# Nanobody replacements against a Hymenobacter YwqK family antitoxin

The nanobody covered a surface made mostly of beta strands, with a few adjoining loops, on a YwqK family antitoxin from an unclassified Hymenobacter. Aromatic side chains lay among acidic and basic ones there, and one strand offered backbone groups for hydrogen bonding. Nothing was tested at the bench: all structures and effects on binding were computed predictions.

Target sequence: MLIGLAVIVAACTATPPTGRFDRLGQRQGRHRAYYDDARTQLLTRGRYRHGQPVGRWRYYALAGELQRQERYRRHGFSDVTYYYPSGQVARRGRARVIDEPSGAHFFWLGEWQHFSPAGTLDSVQRYELGKHLSTRYLTDKRKLPER

Starting nanobody: QVQLVESGGGLVQAGGSLRLSCAASGRTYSIYAMGWFRQAPGKEREIVGAINTIHGSTYYADSVRGRVTISRDYAQNTVYLQMNSLKPEDTAVYYCAANTNEPNIRLSDPSLYDYWGQGTQVTVSS

The two are predicted to dock like this:
């Protein structure tokens, strides 16, 4: 059922020169996705340029707190940070998205830092093309109060 | 430790519609993608459509593009495949699959899905 549908809005904007797609049909400009059809609970916000994600992308939990952030760089690389519900960093590292004939391929690469909920760096993992290579566990070496 | 149960398959006439459901249980917080694959008799299993559960982005095979929509109910940990304008060629067993390996996501690649349902039969009569 298409009551109140953007069909009328789409018909009024059926040939806009700009918007969410460029002249080649690739995504362009601001992007938002929602948990619900009524678009009241934001899942994702970010931006595309010529079909590629650019700039900062933010991802939210159902309750509204920031879960994940990406900062895109050239050639599909990104700096990725995940957060605990408290807002403290849970893990971070680098990723890449590349276009393949079968669709986008997202993978982790390099070092990924993993933190406790209290903010202590617990481990560093290494990845290559999404494959886990090693984990280095860090001892909690906070010095005991020497007094 | 993810379990997937498909439902909604059955017999439908050509031109009709059908909605498949895949309910996930267990460690569902570790699911980073969910997808629908199908296999007709004598053919290889092929992608139908999939969704990245973190980004919400989707992928659809060319053979079904424009006729299917994948969606997710985050509260119910359920993924739906709405299929419209069904053709006899869509007859197959449809499988739900989950990828729990966050560091490596390629929606169309069945080898990256580590949990699979038992399948549900869809039959489209001419």

Residues were numbered sequentially along each chain, without an antibody numbering scheme. At the start, the binder's CDR3 ran along the target strand bearing His105, Phe106 and Trp108, while CDR2 met target Tyr59, Arg68 and Glu70. Each candidate carried replacements in the binder and was compared with its parent, the best design up to that point.

## 1. His55 to Arg

Replacing His55 in CDR2 with Arg was predicted to weaken binding greatly, and the parent was kept. The histidine had rested against target Tyr59 and hydrogen-bonded to target Glu70, whereas the candidate could not be placed reliably. Arginine might have paired with that glutamate, but its length, or its charge near target Arg68, may have prevented a fit.

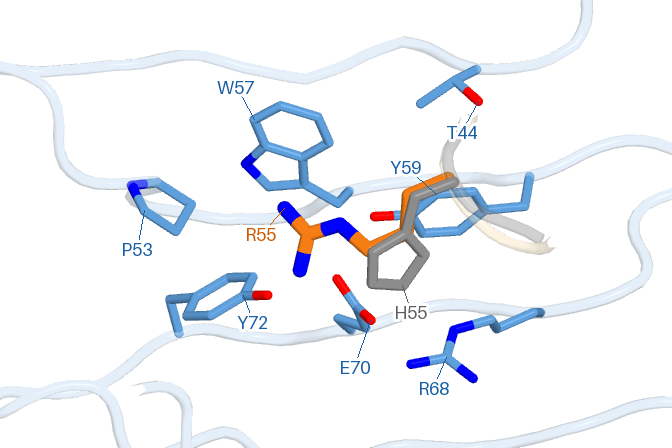
His55 to Arg, overlaid on the parent's pose, with the old side chain gray, the new one orange and target residues including Tyr59, Arg68 and Glu70 blue. In every panel, a dashed line is a polar contact in that particular model; only those that persist from model to model count as bonds in the text.

## 2. Arg106 to Thr

With Arg106 to Thr in CDR3, the modelled interface deteriorated sharply, and the replacement was dropped. Arginine had formed a salt bridge with target Glu100 and had lain against target His105, hydrogen-bonding to it. No dependable pose remained, probably because short, neutral threonine supplied neither the reach nor the charge.

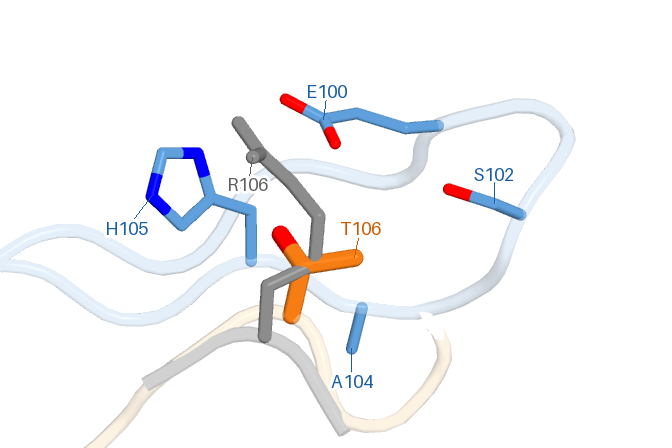
Arg106 to Thr on the parent's pose, beside target Glu100 and His105.

## 3. Pro103 to Gly and Asn104 to Pro

Together, Pro103 to Gly and Asn104 to Pro in CDR3 were predicted to weaken binding severely and were discarded. Pro103 had made a backbone hydrogen bond with target Trp108 and nestled against target Trp108, Tyr127 and Gly130. Asn104 had hydrogen-bonded to target His105. Moving the proline along by one position may have distorted the loop, but the candidate had no trustworthy pose and neither replacement could be blamed alone.

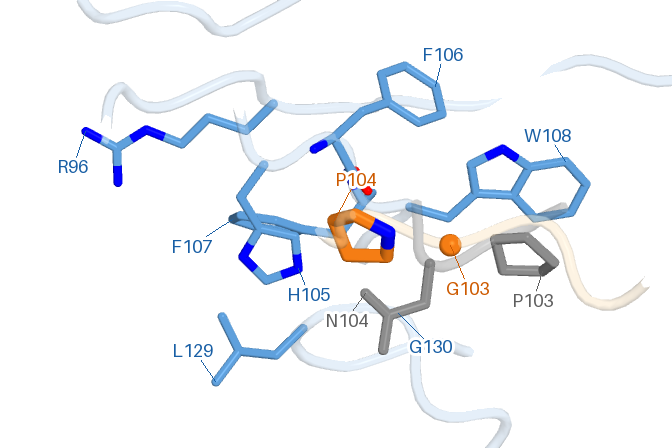
Pro103 to Gly and Asn104 to Pro on the parent's pose, with target His105, Trp108 and Gly130.

## 4. Glu102 to Met

The modelled interface deteriorated greatly when Glu102 in CDR3 became Met, so the parent stayed. Glutamate had formed a salt bridge with target Arg91 and a hydrogen bond with target Tyr82, while leaning on that tyrosine and target Trp108. Methionine can lie against aromatic rings but has no carboxylate, which probably explained why the candidate found no settled position.

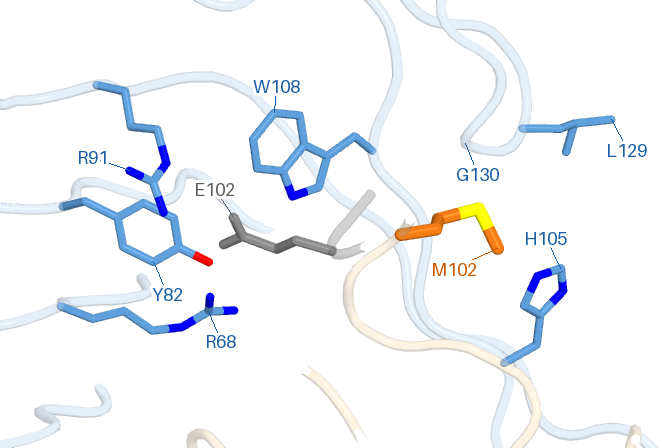
Glu102 to Met on the parent's pose, among target Tyr82, Arg91 and Trp108.

## 5. Asn104 to Gly

Asn104 to Gly in CDR3 was predicted to weaken binding by a wide margin and was not kept. Asparagine had hydrogen-bonded to target His105 and sat against target Gly130, and without it the pose was uncertain. Glycine removed the side chain and may also have loosened the loop between binder residues 103 and 105, which paired with the target backbone.

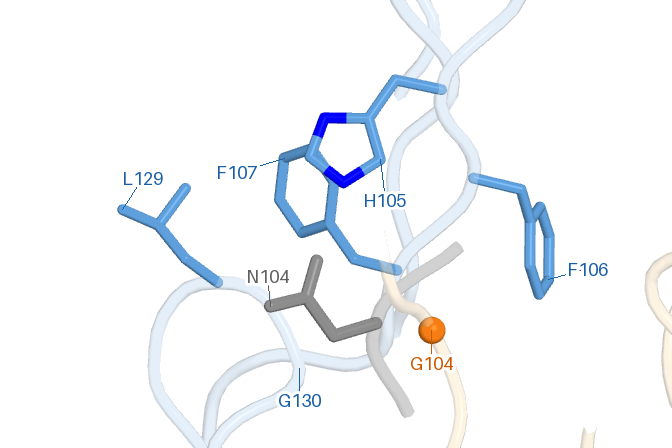
Asn104 to Gly near target His105, Phe107 and Gly130.

## 6. Tyr59 to Asp and Ile105 to Glu

This candidate combined Tyr59 to Asp in CDR2 with Ile105 to Glu in CDR3, and its modelled interface deteriorated severely. Binder Tyr59 had rested on target Ser102, while Ile105 had met target Phe106 through both packing and a backbone hydrogen bond. A carboxylate against that phenyl ring was a plausible cause, although the replacements were not separated and no reliable pose emerged. The parent was retained.

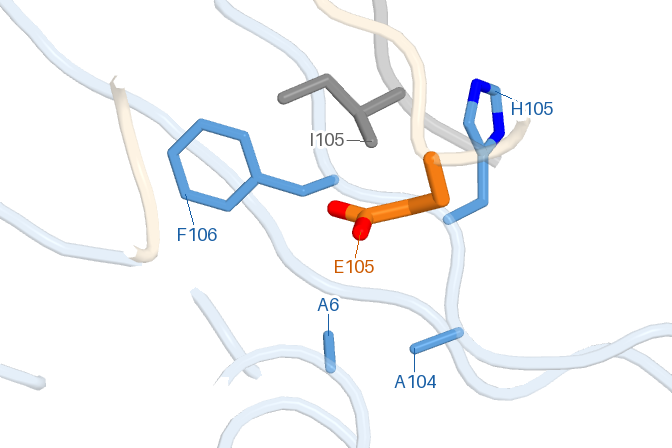
Ile105 to Glu beside target His105 and Phe106.

## 7. Ile54 to Trp

Changing Ile54 in CDR2 to Trp was predicted to weaken binding greatly, and the candidate was set aside. Isoleucine had fitted against target Arg68. The much larger indole may have crowded this spot, though the candidate's placement was too uncertain to show a clash.

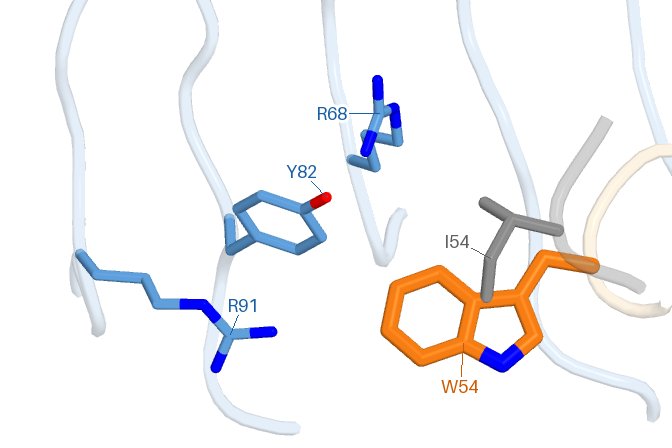
Ile54 to Trp on the parent's pose, with target Arg68, Tyr82 and Arg91.

## 8. Glu102 to Lys and Arg106 to His

After Glu102 to Lys and Arg106 to His in CDR3, the modelled interface deteriorated sharply, and neither was carried forward. The original residues had formed salt bridges with target Arg91 and Glu100, respectively. Lysine would bring like charges together, and histidine is shorter than arginine and mostly neutral. Either could have accounted for the lack of a credible pose.

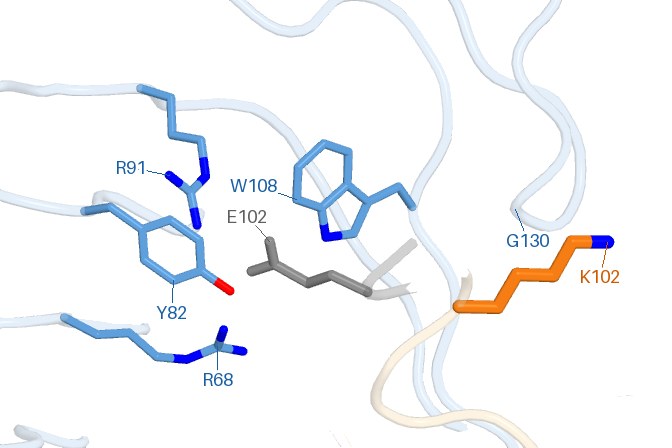
Glu102 to Lys on the parent's pose, near target Arg68, Tyr82 and Arg91.

## 9. Gly56 to Asp and Arg106 to Asp

Gly56 to Asp in CDR2, paired with Arg106 to Asp in CDR3, was predicted to weaken binding severely, leaving the parent in place. Gly56 had only grazed target Leu43, whereas Arg106 had paired with target Glu100. An aspartate facing that glutamate would probably be repelled, but the complex was poorly defined and a contribution from binder position 56 could not be excluded.

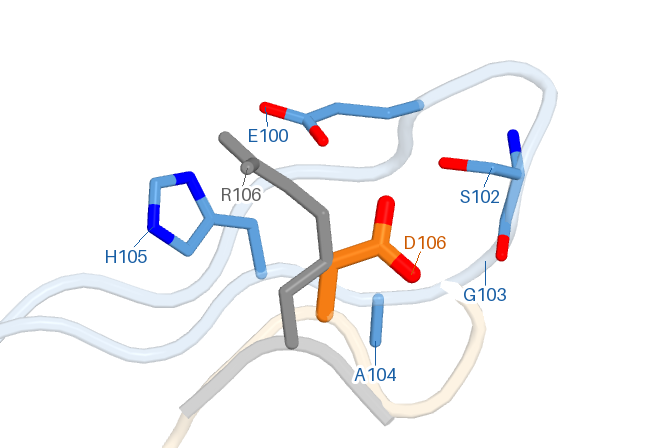
Arg106 to Asp on the parent's pose, with target Glu100, Ser102 and His105.

## 10. Ile105 to Ala

The modelled interface deteriorated greatly with Ile105 to Ala in CDR3, which was dropped. Isoleucine had lain against target Phe106 and bonded to its backbone. Alanine could in principle make the same hydrogen bond, so the loss of a dependable pose suggested that the larger hydrophobic side chain mattered, perhaps along with its preference for a strand conformation.

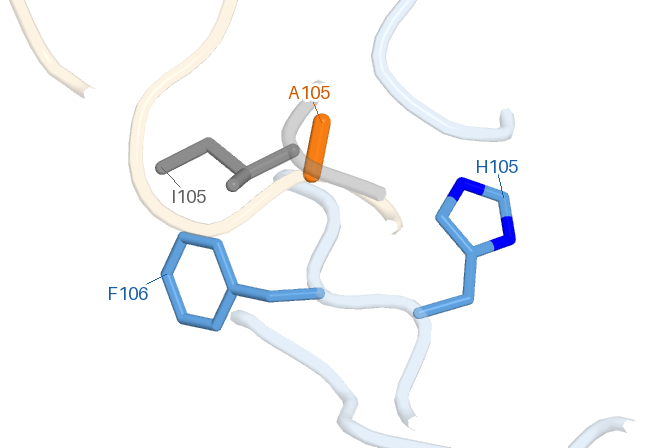
Ile105 to Ala on the parent's pose, next to target His105 and Phe106.

## 11. Ile54 to Pro and Arg106 to Asn

Ile54 to Pro in CDR2 and Arg106 to Asn in CDR3 were jointly predicted to weaken binding greatly, and the parent stood. Its contacts from Ile54 to target Arg68 and from Arg106 to target Glu100 and His105 gave way to an unresolved pose. Losing the positive charge may have sufficed, as in candidate 2, although proline could also have bent CDR2.

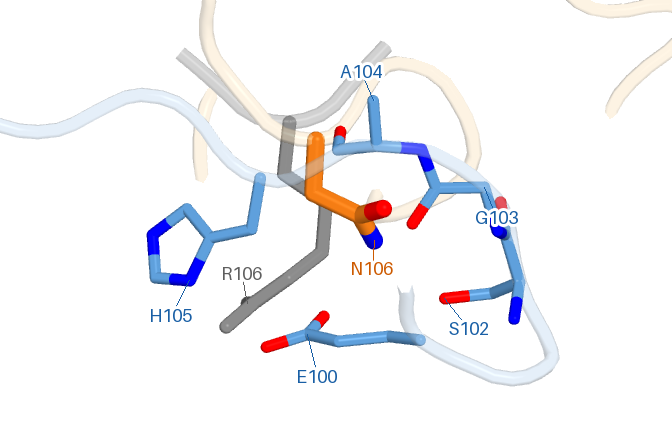
Arg106 to Asn on the parent's pose, near target Glu100 and His105.

## 12. Tyr32 to Ala and Tyr59 to Leu

With Tyr32 to Ala in CDR1 and Tyr59 to Leu in CDR2, the modelled interface improved, and this candidate became the parent. Tyr32 had only brushed target Arg91, and alanine made no persistent contact. Binder Tyr59 had rested on target Ser102, whereas leucine just skimmed target Ser102 and Gly103. The pose shifted, so trimming these peripheral rings may have let the binder settle better. The contacts alone did not explain the gain, and neither replacement could be credited separately.

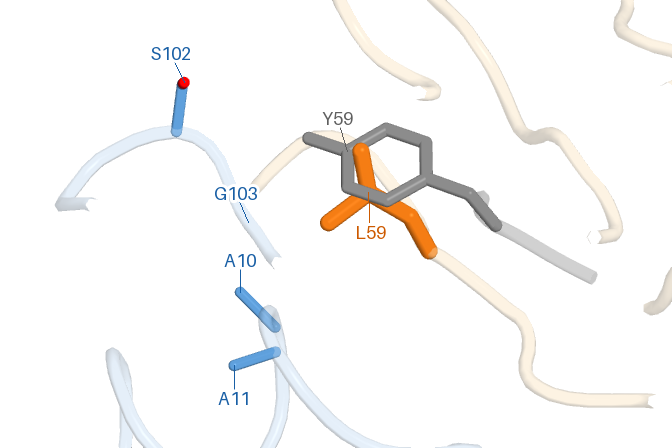
Tyr59 to Leu beside target Ser102 and Gly103.

## 13. Pro103 to Ala

Pro103 to Ala in CDR3 was predicted to strengthen binding and joined Ala32 and Leu59 in the parent. Alanine kept the backbone hydrogen bond to target Trp108 and the packing against target Trp108 and Tyr127, but gave up the contact with target Gly130. The pose moved, and binder Glu102 lost a salt bridge it had made to target Arg68 in the previous parent. These losses did not explain the improvement, though removing the proline ring may have eased the backbone pairing.

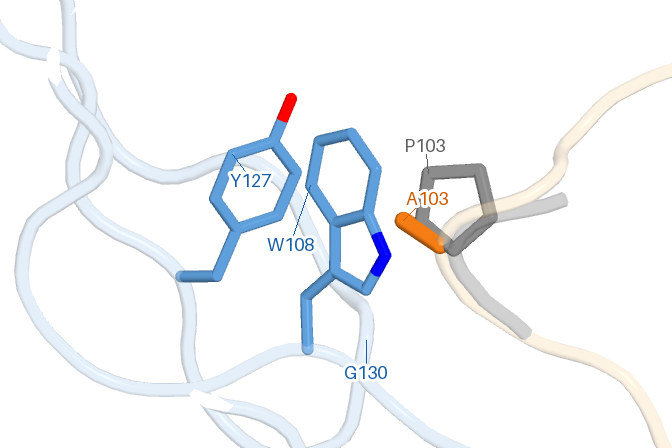
Pro103 to Ala with target Trp108, Tyr127 and Gly130.

## 14. Asn104 to Ser

When Asn104 in CDR3 became Ser, the modelled interface deteriorated, so asparagine stayed. Serine still hydrogen-bonded to target His105 and lay against target Gly130, leaving no lost contact to explain the decline. The shorter side chain may have made the same interactions with poorer geometry.

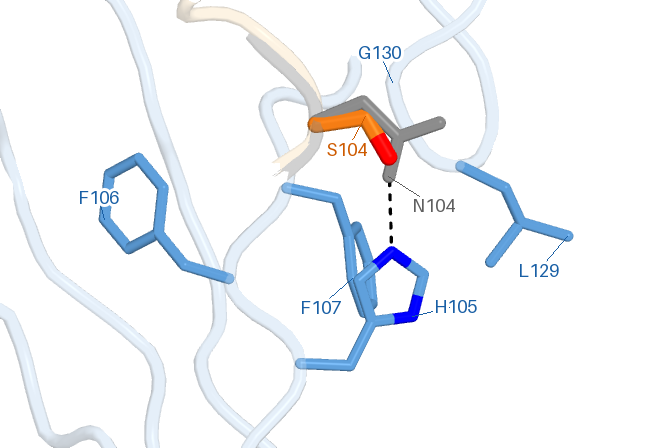
Asn104 to Ser near target His105 and Gly130.

## 15. Ser57 to Gly

Ser57 to Gly in CDR2 left predicted binding about the same and was not adopted. Both residues made only glancing contact with target Leu5, although the pose shifted. The serine side chain apparently contributed little.

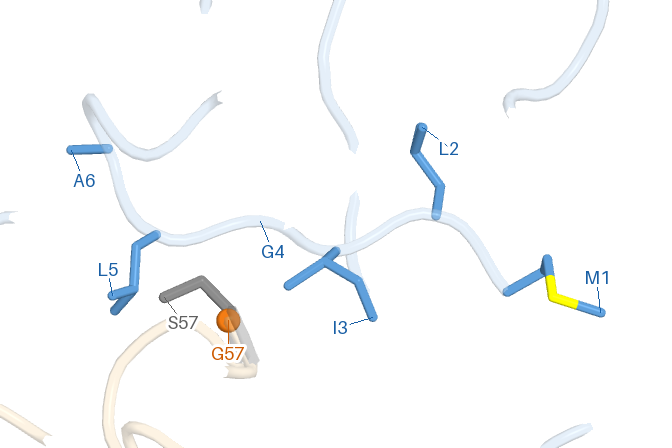
Ser57 to Gly beside target residues Met1 through Ala6.

## 16. His55 to Tyr

The modelled interface held roughly steady with His55 to Tyr in CDR2, and the parent was kept. Histidine had pressed against target Tyr59 and Glu70 and hydrogen-bonded to both. In a shifted pose, the new tyrosine merely brushed target Tyr59. Those hydrogen bonds therefore seemed dispensable, and the decline in candidate 1 may have reflected arginine itself, although that candidate had a different parent.

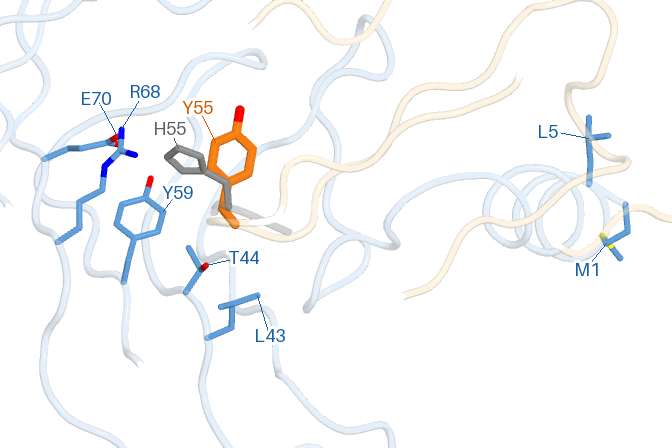
His55 to Tyr with target Tyr59, Arg68 and Glu70.

## The best design and what the predictions favored

Candidate 13 was the best overall, carrying Tyr32 to Ala, Tyr59 to Leu and Pro103 to Ala. Its interface was modelled with confidence and was greatly improved over the start.

Final nanobody: QVQLVESGGGLVQAGGSLRLSCAASGRTYSIAAMGWFRQAPGKEREIVGAINTIHGSTLYADSVRGRVTISRDYAQNTVYLQMNSLKPEDTAVYYCAANTNEANIRLSDPSLYDYWGQGTQVTVSS

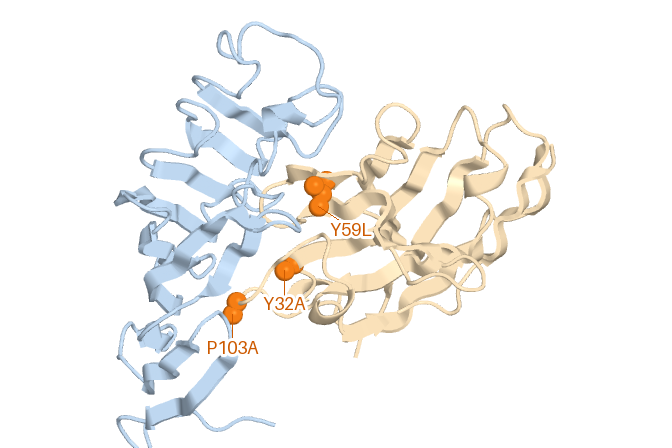
The final complex, with the target pale blue, the binder pale orange and the replaced side chains Ala32, Leu59 and Ala103 as orange spheres.

The predictions favored a CDR3 whose backbone paired with target Phe106 and Trp108, held at either end by complementary charges. That meant an acid at binder position 102, Glu, for target Arg91 and Tyr82, and a long basic side chain at 106, Arg, for target Glu100 and His105. Between them, the binder did best with small Ala at 103, the amide of Asn at 104 and hydrophobic Ile at 105.

Outside CDR3, the predictions favored Ala32 and Leu59 as a pair over the binder's original tyrosines, and tolerated Tyr at 55 and Gly at 57. They argued against Trp in place of the compact Ile54, Arg at 55, shortening the side chain at 104 or 105, and removing the charge at 102 or 106.